An arginine on one strand of the target, a histidine triad (HIT) protein from Sporomusaceae, stood out at this site: a positive charge near a stretch of largely hydrophobic side chains. A 78-residue minibinder was modelled against it. All structures and binding effects here, however plausible, were computed rather than measured.

Target: MDTICITCRIINKEVIPPGGIIYKNNFVILHHCLDINIGGYFILSPVRHVEGLEQLEPEELSQIANLSKAIIEVLIKEKDIDRVYILSLGEETSHFHFHLFPRYKWMLDFPSEDICTNNKIDGGKLFSFIRNKYKVDKQELFDNRLLKILNSVREWADL

Starting binder: REVIIEEDGVTTRVVEEDGIVTITVSDDHGNLVKLEYRRSGDDGDFDDDDLFDPTVRFIIRFLLALARLQEDAFRARQ

Structure prediction before any mutation:
Amino acid sequence: MDTICITCRIINKEVIPPGGIIYKNNFVILHHCLDINIGGYFILSPVRHVEGLEQLEPEELSQIANLSKAIIEVLIKEKDIDRVYILSLGEETSHFHFHLFPRYKWMLDFPSEDICTNNKIDGGKLFSFIRNKYKVDKQELFDNRLLKILNSVREWADL
Amino acid sequence: REVIIEEDGVTTRVVEEDGIVTITVSDDHGNLVKLEYRRSGDDGDFDDDDLFDPTVRFIIRFLLALARLQEDAFRARQ
């Protein structure tokens, strides 16, 4: 377990993400993004410190896929969310992880120069724009939408 | 530096800047998959052969398949 890895520090309860650890078993951990003020923006990681998708064991891959499907199903029940983006961003930490990023319908209302390429929605551009605009200091992120989504995910996990 | 490849309804955009390679894959369902990694800086140049690295291609295909799980959820929403 790497003492400078943010995911390992969350597992050791040295860093507390908004709403705490939402779900954890022997294979996977789920928590909210730490520093982007977008409710429902989840991070999904193996508990074991691995640095690439190719290093995952079959059961870890299965758990990641099953949990991702469950999270997506919860997120798109929110009428304001019309797509979930799945990203692996390796620059900030070496611990392998997925970003489950909810694309809210209001995000599509920004000027074309911020979110489009060739008059079409450019998901990568939108993702980067939203992250930059809604970046906050690593402080507590709570609102009613987040609590509703967290409760739905926790109810799924009790099954 | 930027390379764009369109194939079978899938658009792959690769950007290299300051030693960071960003691969963005989108499809005609509105899914987005993104992979970002730092190249070792021995030559710094990106070429088309980097796009066909078997490990990178496997990761991209797995992530896109994972993103496509939400299509079942959208159908159930209707």

That arginine was R83. The binder's fourth strand paired with the target strand just beyond it, at I86 and S88, while the binder's second helix stretched from target L53 to I76. Each round made one swap in the current lead, initially the starting binder.

## Round 1: F62L

F62, on the binder's second helix, nestled against target L53, L61 and F98. The F62L variant was predicted to bind far less avidly than the current lead. No reliable complex emerged, perhaps because leucine was too small to fill this hydrophobic patch.

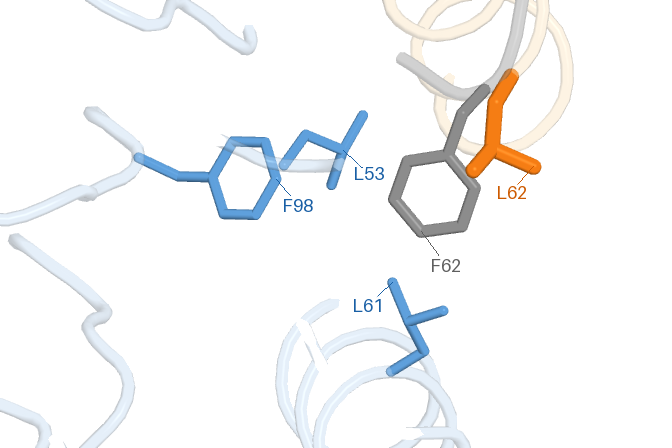
F62L laid onto the earlier pose near target L53, L61 and F98, with the old side chain gray, the new one orange and target residues blue. Here and below, any dashes link polar atoms that lie close in one sampled model; a bond that most other predictions lack is treated as absent in the text.

## Round 2: H29Y

The binder's loop residue H29 hydrogen-bonded to target R83 through its backbone. The binder bearing H29Y outperformed the current lead in the prediction and replaced it. Tyrosine kept the same bond, so the contacts left the gain unexplained.

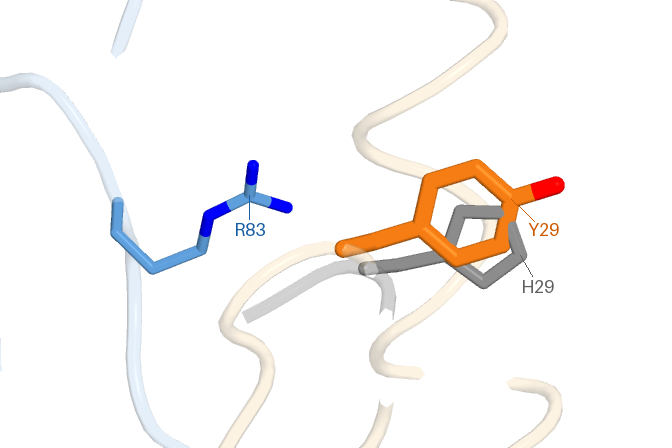
H29Y beside target R83.

## Round 3: E36R

E36, on the binder's fourth strand, made a backbone bond with target S88, touched L89 and lay near the similarly charged E91. E36R gave a far worse predicted binder, with no dependable placement on the target. Opposite charges might have been expected to help, but the longer arginine may not have fitted here.

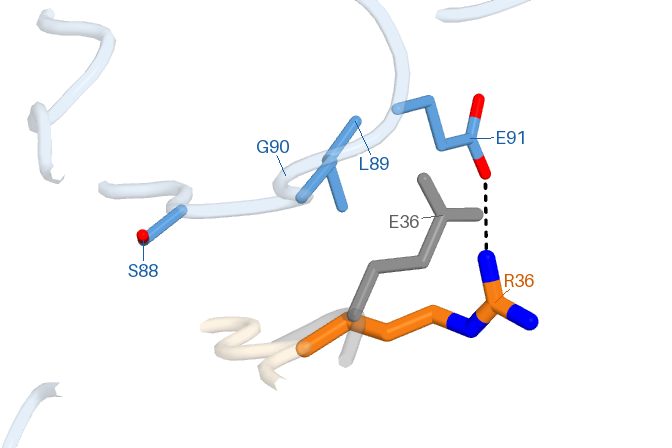
E36R with target S88, L89, G90 and E91.

## Round 4: F74E

The binder's helical F74 rested against target I76, D82 and R83. The F74E variant was expected to bind much less avidly than the current lead. Its position on the target was uncertain. Glutamate could in principle have paired with R83, but losing the ring and putting an acid near D82 probably cost more.

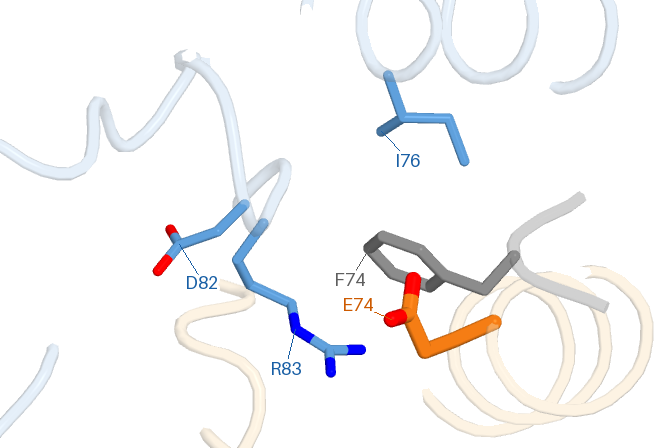
F74E laid onto the earlier pose near target I76, D82 and R83.

## Round 5: Q70R

Q70, on the same binder helix, touched target I72 and V84 and hydrogen-bonded to the V84 backbone. The binder bearing Q70R badly underperformed the current lead in the model, with no convincing arrangement. A long, charged side chain likely suited this mostly nonpolar spot less than neutral glutamine did.

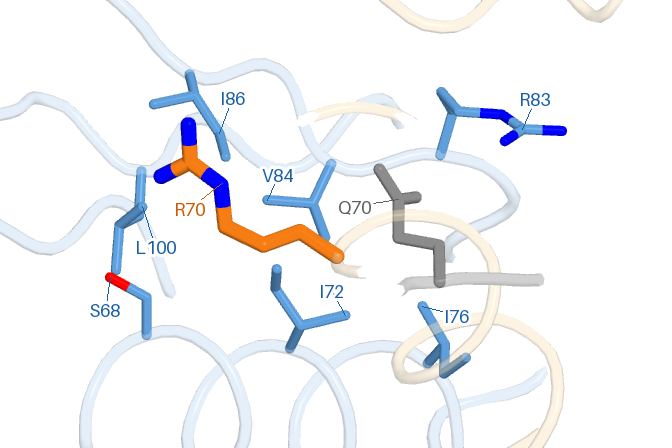
Q70R laid onto the earlier pose near target I72, R83, V84 and I86.

## Round 6: L66N

The binder's L66, midway along that helix, contacted target A65, S68 and I86. L66N made for a far worse predicted binder. The model could not place it reliably, plausibly because burying a polar amide meant shedding water with little in return.

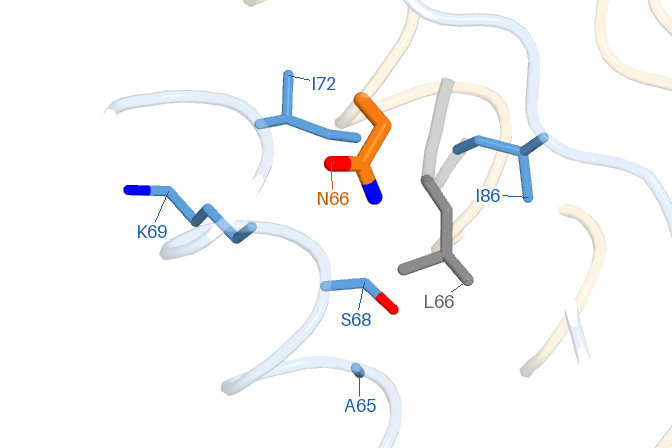
L66N with target A65, S68 and I86.

## Round 7: K34L

K34, on the binder's fourth strand, formed backbone bonds with target I86 and S88 and leaned on L87 and L89. The K34L variant was predicted to bind more avidly and became the current lead. Leucine kept the strand pairing and L87, though not L89, and binder Q70 now touched target R83. An uncharged side chain probably made a better neighbor for L87.

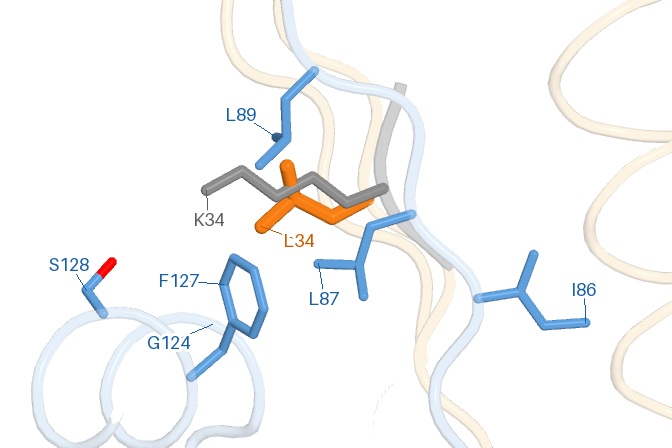
K34L with target I86, L87 and L89.

## Round 8: G30Y

G30, at the start of that binder strand, only grazed target R83, Y85 and R103. The binder bearing G30Y fell far below the current lead in the prediction. Tyrosine met R83 through both backbone and side chain, and the strand gained contacts, but binder L63, A67 and Q70 lost theirs with target F98, I86 and R83, respectively. Glycine's small size or flexibility may have mattered here.

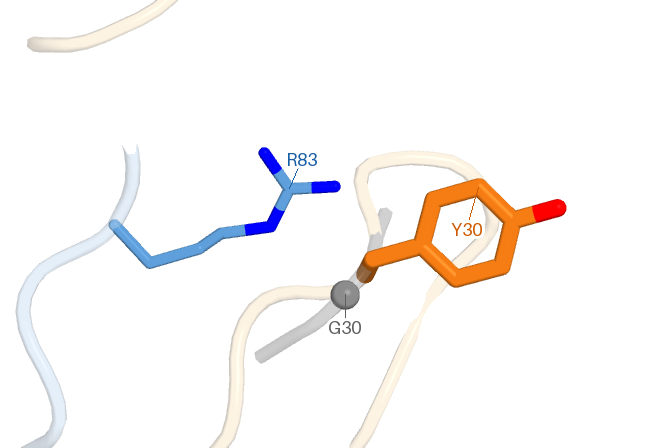
G30Y beside target R83.

## Round 9: F62Y

The binder's F62 still sat against target L53, L61 and F98. F62Y yielded a worse predicted binder. Tyrosine left all those partners, instead touching target A65 and hydrogen-bonding to its backbone. Taken with F62L, this suggested that the patch preferred a large ring without a polar tip.

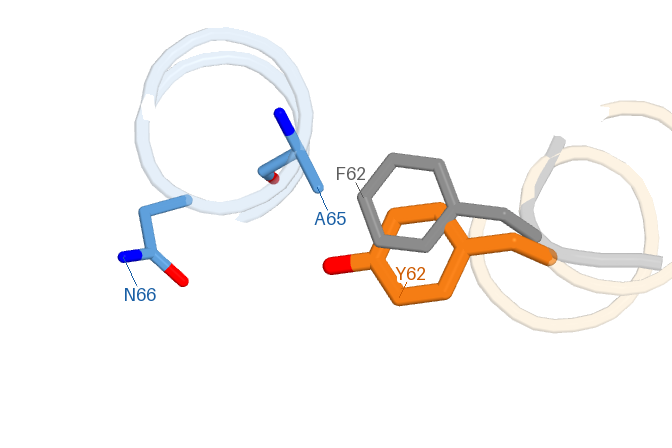
F62Y near target A65 and N66, with the old binder laid onto the new pose.

## Round 10: Y29I

The binder's Y29 held target R83 through a backbone hydrogen bond. The Y29I variant was expected to bind less avidly than the current lead. The bond survived, although binder A67 lost touch with target I86. Histidine, tyrosine and isoleucine all made that bond, so tyrosine's advantage remained unclear.

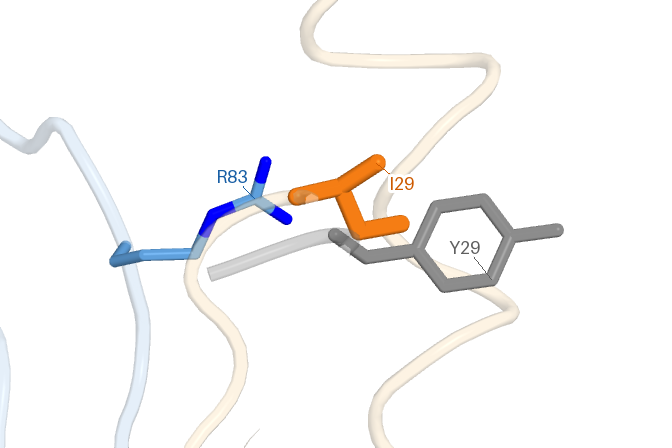
Y29I beside target R83.

## Round 11: L32M

L32, on the binder's fourth strand, touched target Y85 and G123 and paired its backbone with I86. The binder bearing L32M far outperformed the current lead in the model and took its place. Methionine kept those contacts and also reached target L87 and G124, its longer, flexible chain probably following the surface more closely. Binder V33 and L35 gained contacts too, while N31, L63 and A67 lost some.

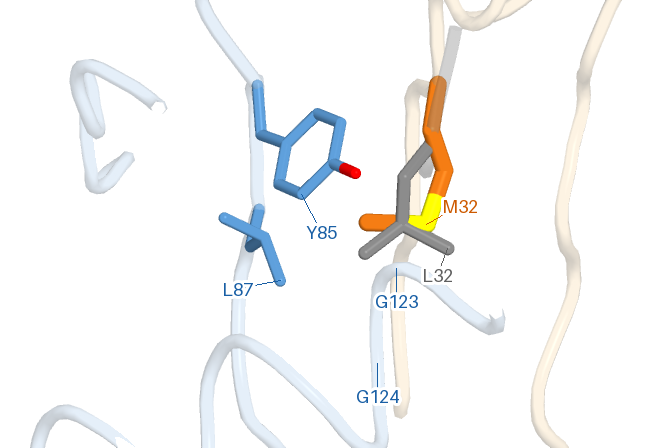
L32M with target Y85, L87, G123 and G124.

## Round 12: D48G

D48, in the binder's first helix, had no lasting contact with the target. D48G brought essentially no change in predicted binding, and the current lead stayed. Glycine made no steady contact either, and the loss of a hydrogen bond from binder R77 to target I76 apparently mattered little.

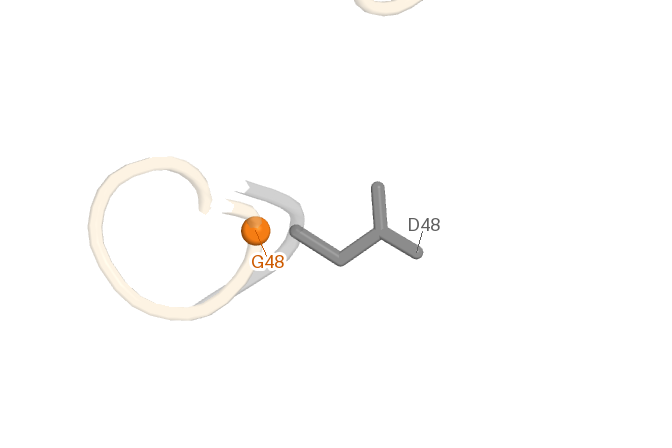
D48G, with no target residue close enough to draw.

## Round 13: V3T

V3, in the binder's first strand, also lay off the interface. The V3T variant was predicted to bind far less avidly than the current lead. Threonine stayed clear of the target, yet the binder shifted: Q70 and A73 gained contacts, while L35, T55 and F58 lost target F96, E54 and L53, respectively. The hydroxyl may have disturbed the binder's own fold.

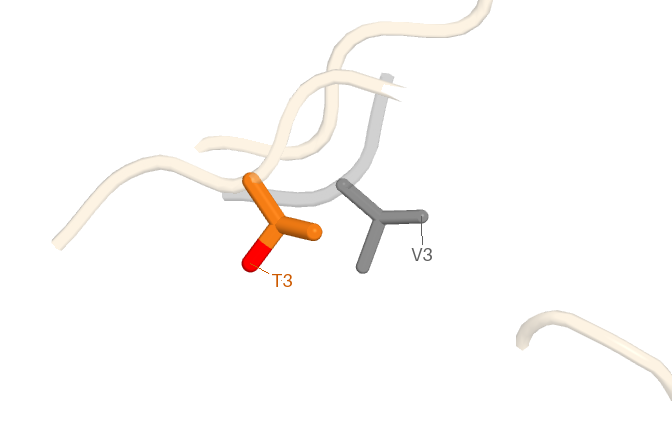
V3T, with the old binder laid onto the new pose and no target residue close enough to draw.

## Round 14: L66M

The binder's L66 now lay against target A65, I86 and F98. The binder bearing L66M performed like the current lead in the prediction and was not kept. Methionine retained A65 and I86 but not F98. Set against L66N, this suggested that being hydrophobic mattered more here than exact shape.

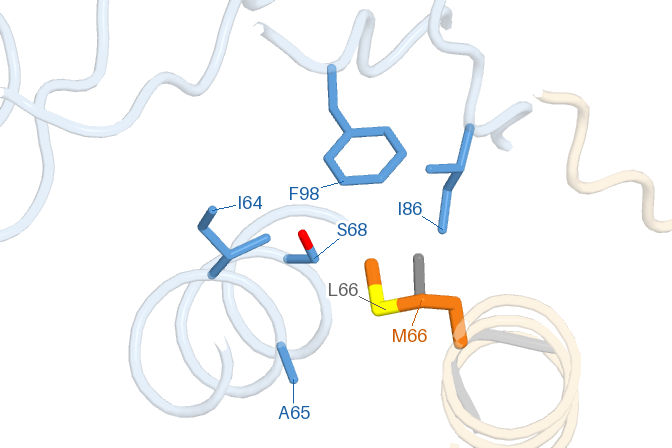
L66M with target A65, I86 and F98.

## Round 15: L35F

L35, on the binder's fourth strand, touched target L53, S88 and F96. L35F left predicted binding about the same, so leucine stayed. Phenylalanine met the same partners, suggesting room for a ring but no reward for one.

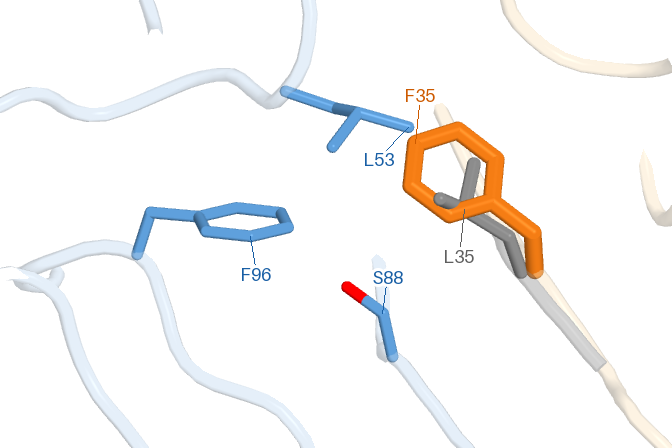
L35F with target L53, S88 and F96.

## Round 16: I59F

I59, on the binder's second helix, contacted target L53. The I59F variant was expected to bind much less avidly than the current lead. The ring added target L56 and L61, but binder F58 lost L53 and E54, and F62 lost L53. The extra bulk seemingly crowded out its neighbors.

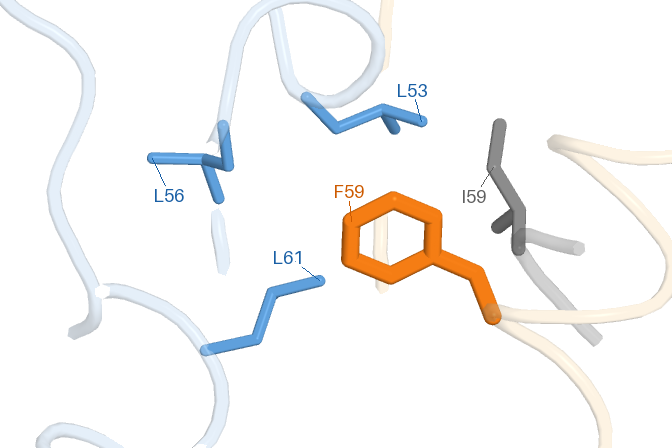
I59F with target L53, L56 and L61.

## Round 17: R38S

R38, further along the binder's fourth strand, had no persistent target contact. The binder bearing R38S greatly underperformed the current lead in the model. Serine made none either, but binder M32 lost target G124, and L35 lost L53 and S88. Arginine may have offered longer-range attraction to target E91 and E92, though the contacts did not establish that.

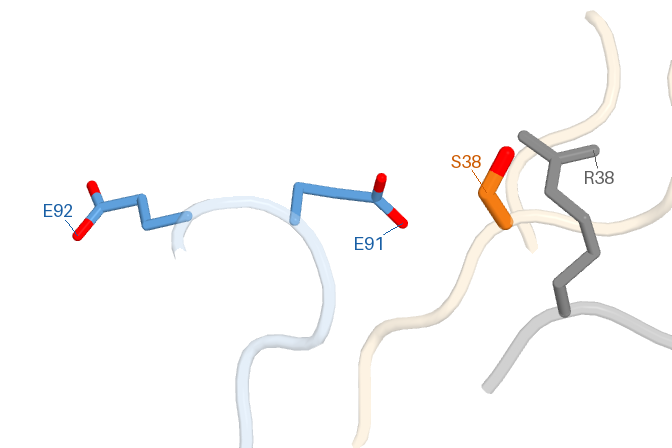
R38S near target E91 and E92.

## What the target wanted

The best design carried H29Y+K34L+L32M. It had a confidently modelled interface and was predicted to bind far better than the starting binder.

Final binder: REVIIEEDGVTTRVVEEDGIVTITVSDDYGNMVLLEYRRSGDDGDFDDDDLFDPTVRFIIRFLLALARLQEDAFRARQ

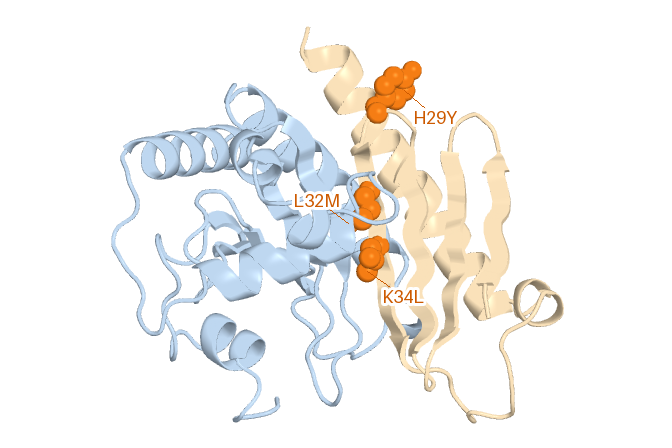
The final complex, with the target pale blue, the binder pale orange and the changed side chains as orange spheres.

The predictions favored a binder strand paired with target I86, S88 and G90 through the backbones of positions 32, 34 and 36. Methionine did best at 32, reaching across target Y85, L87, G123 and G124, and leucine beat lysine at 34. Binder position 35 accepted leucine or phenylalanine. Near target R83, tyrosine was preferred at 29 and glycine at 30.

On the binder's helix, they favored phenylalanine at 62 against target L53, L61 and F98, with the more compact isoleucine at 59. Position 66 needed a hydrophobic side chain, leucine or methionine. Glutamine suited 70, where it bonded to the target's V84 backbone, and phenylalanine suited 74, against R83.

They disfavored added polarity at binder positions 62 and 66, a smaller side chain at 62, extra bulk at 30 and 59, arginine at 36 or 70, and glutamate at 74. Binder V3 and R38 also looked worth keeping, even without a steady contact with the target.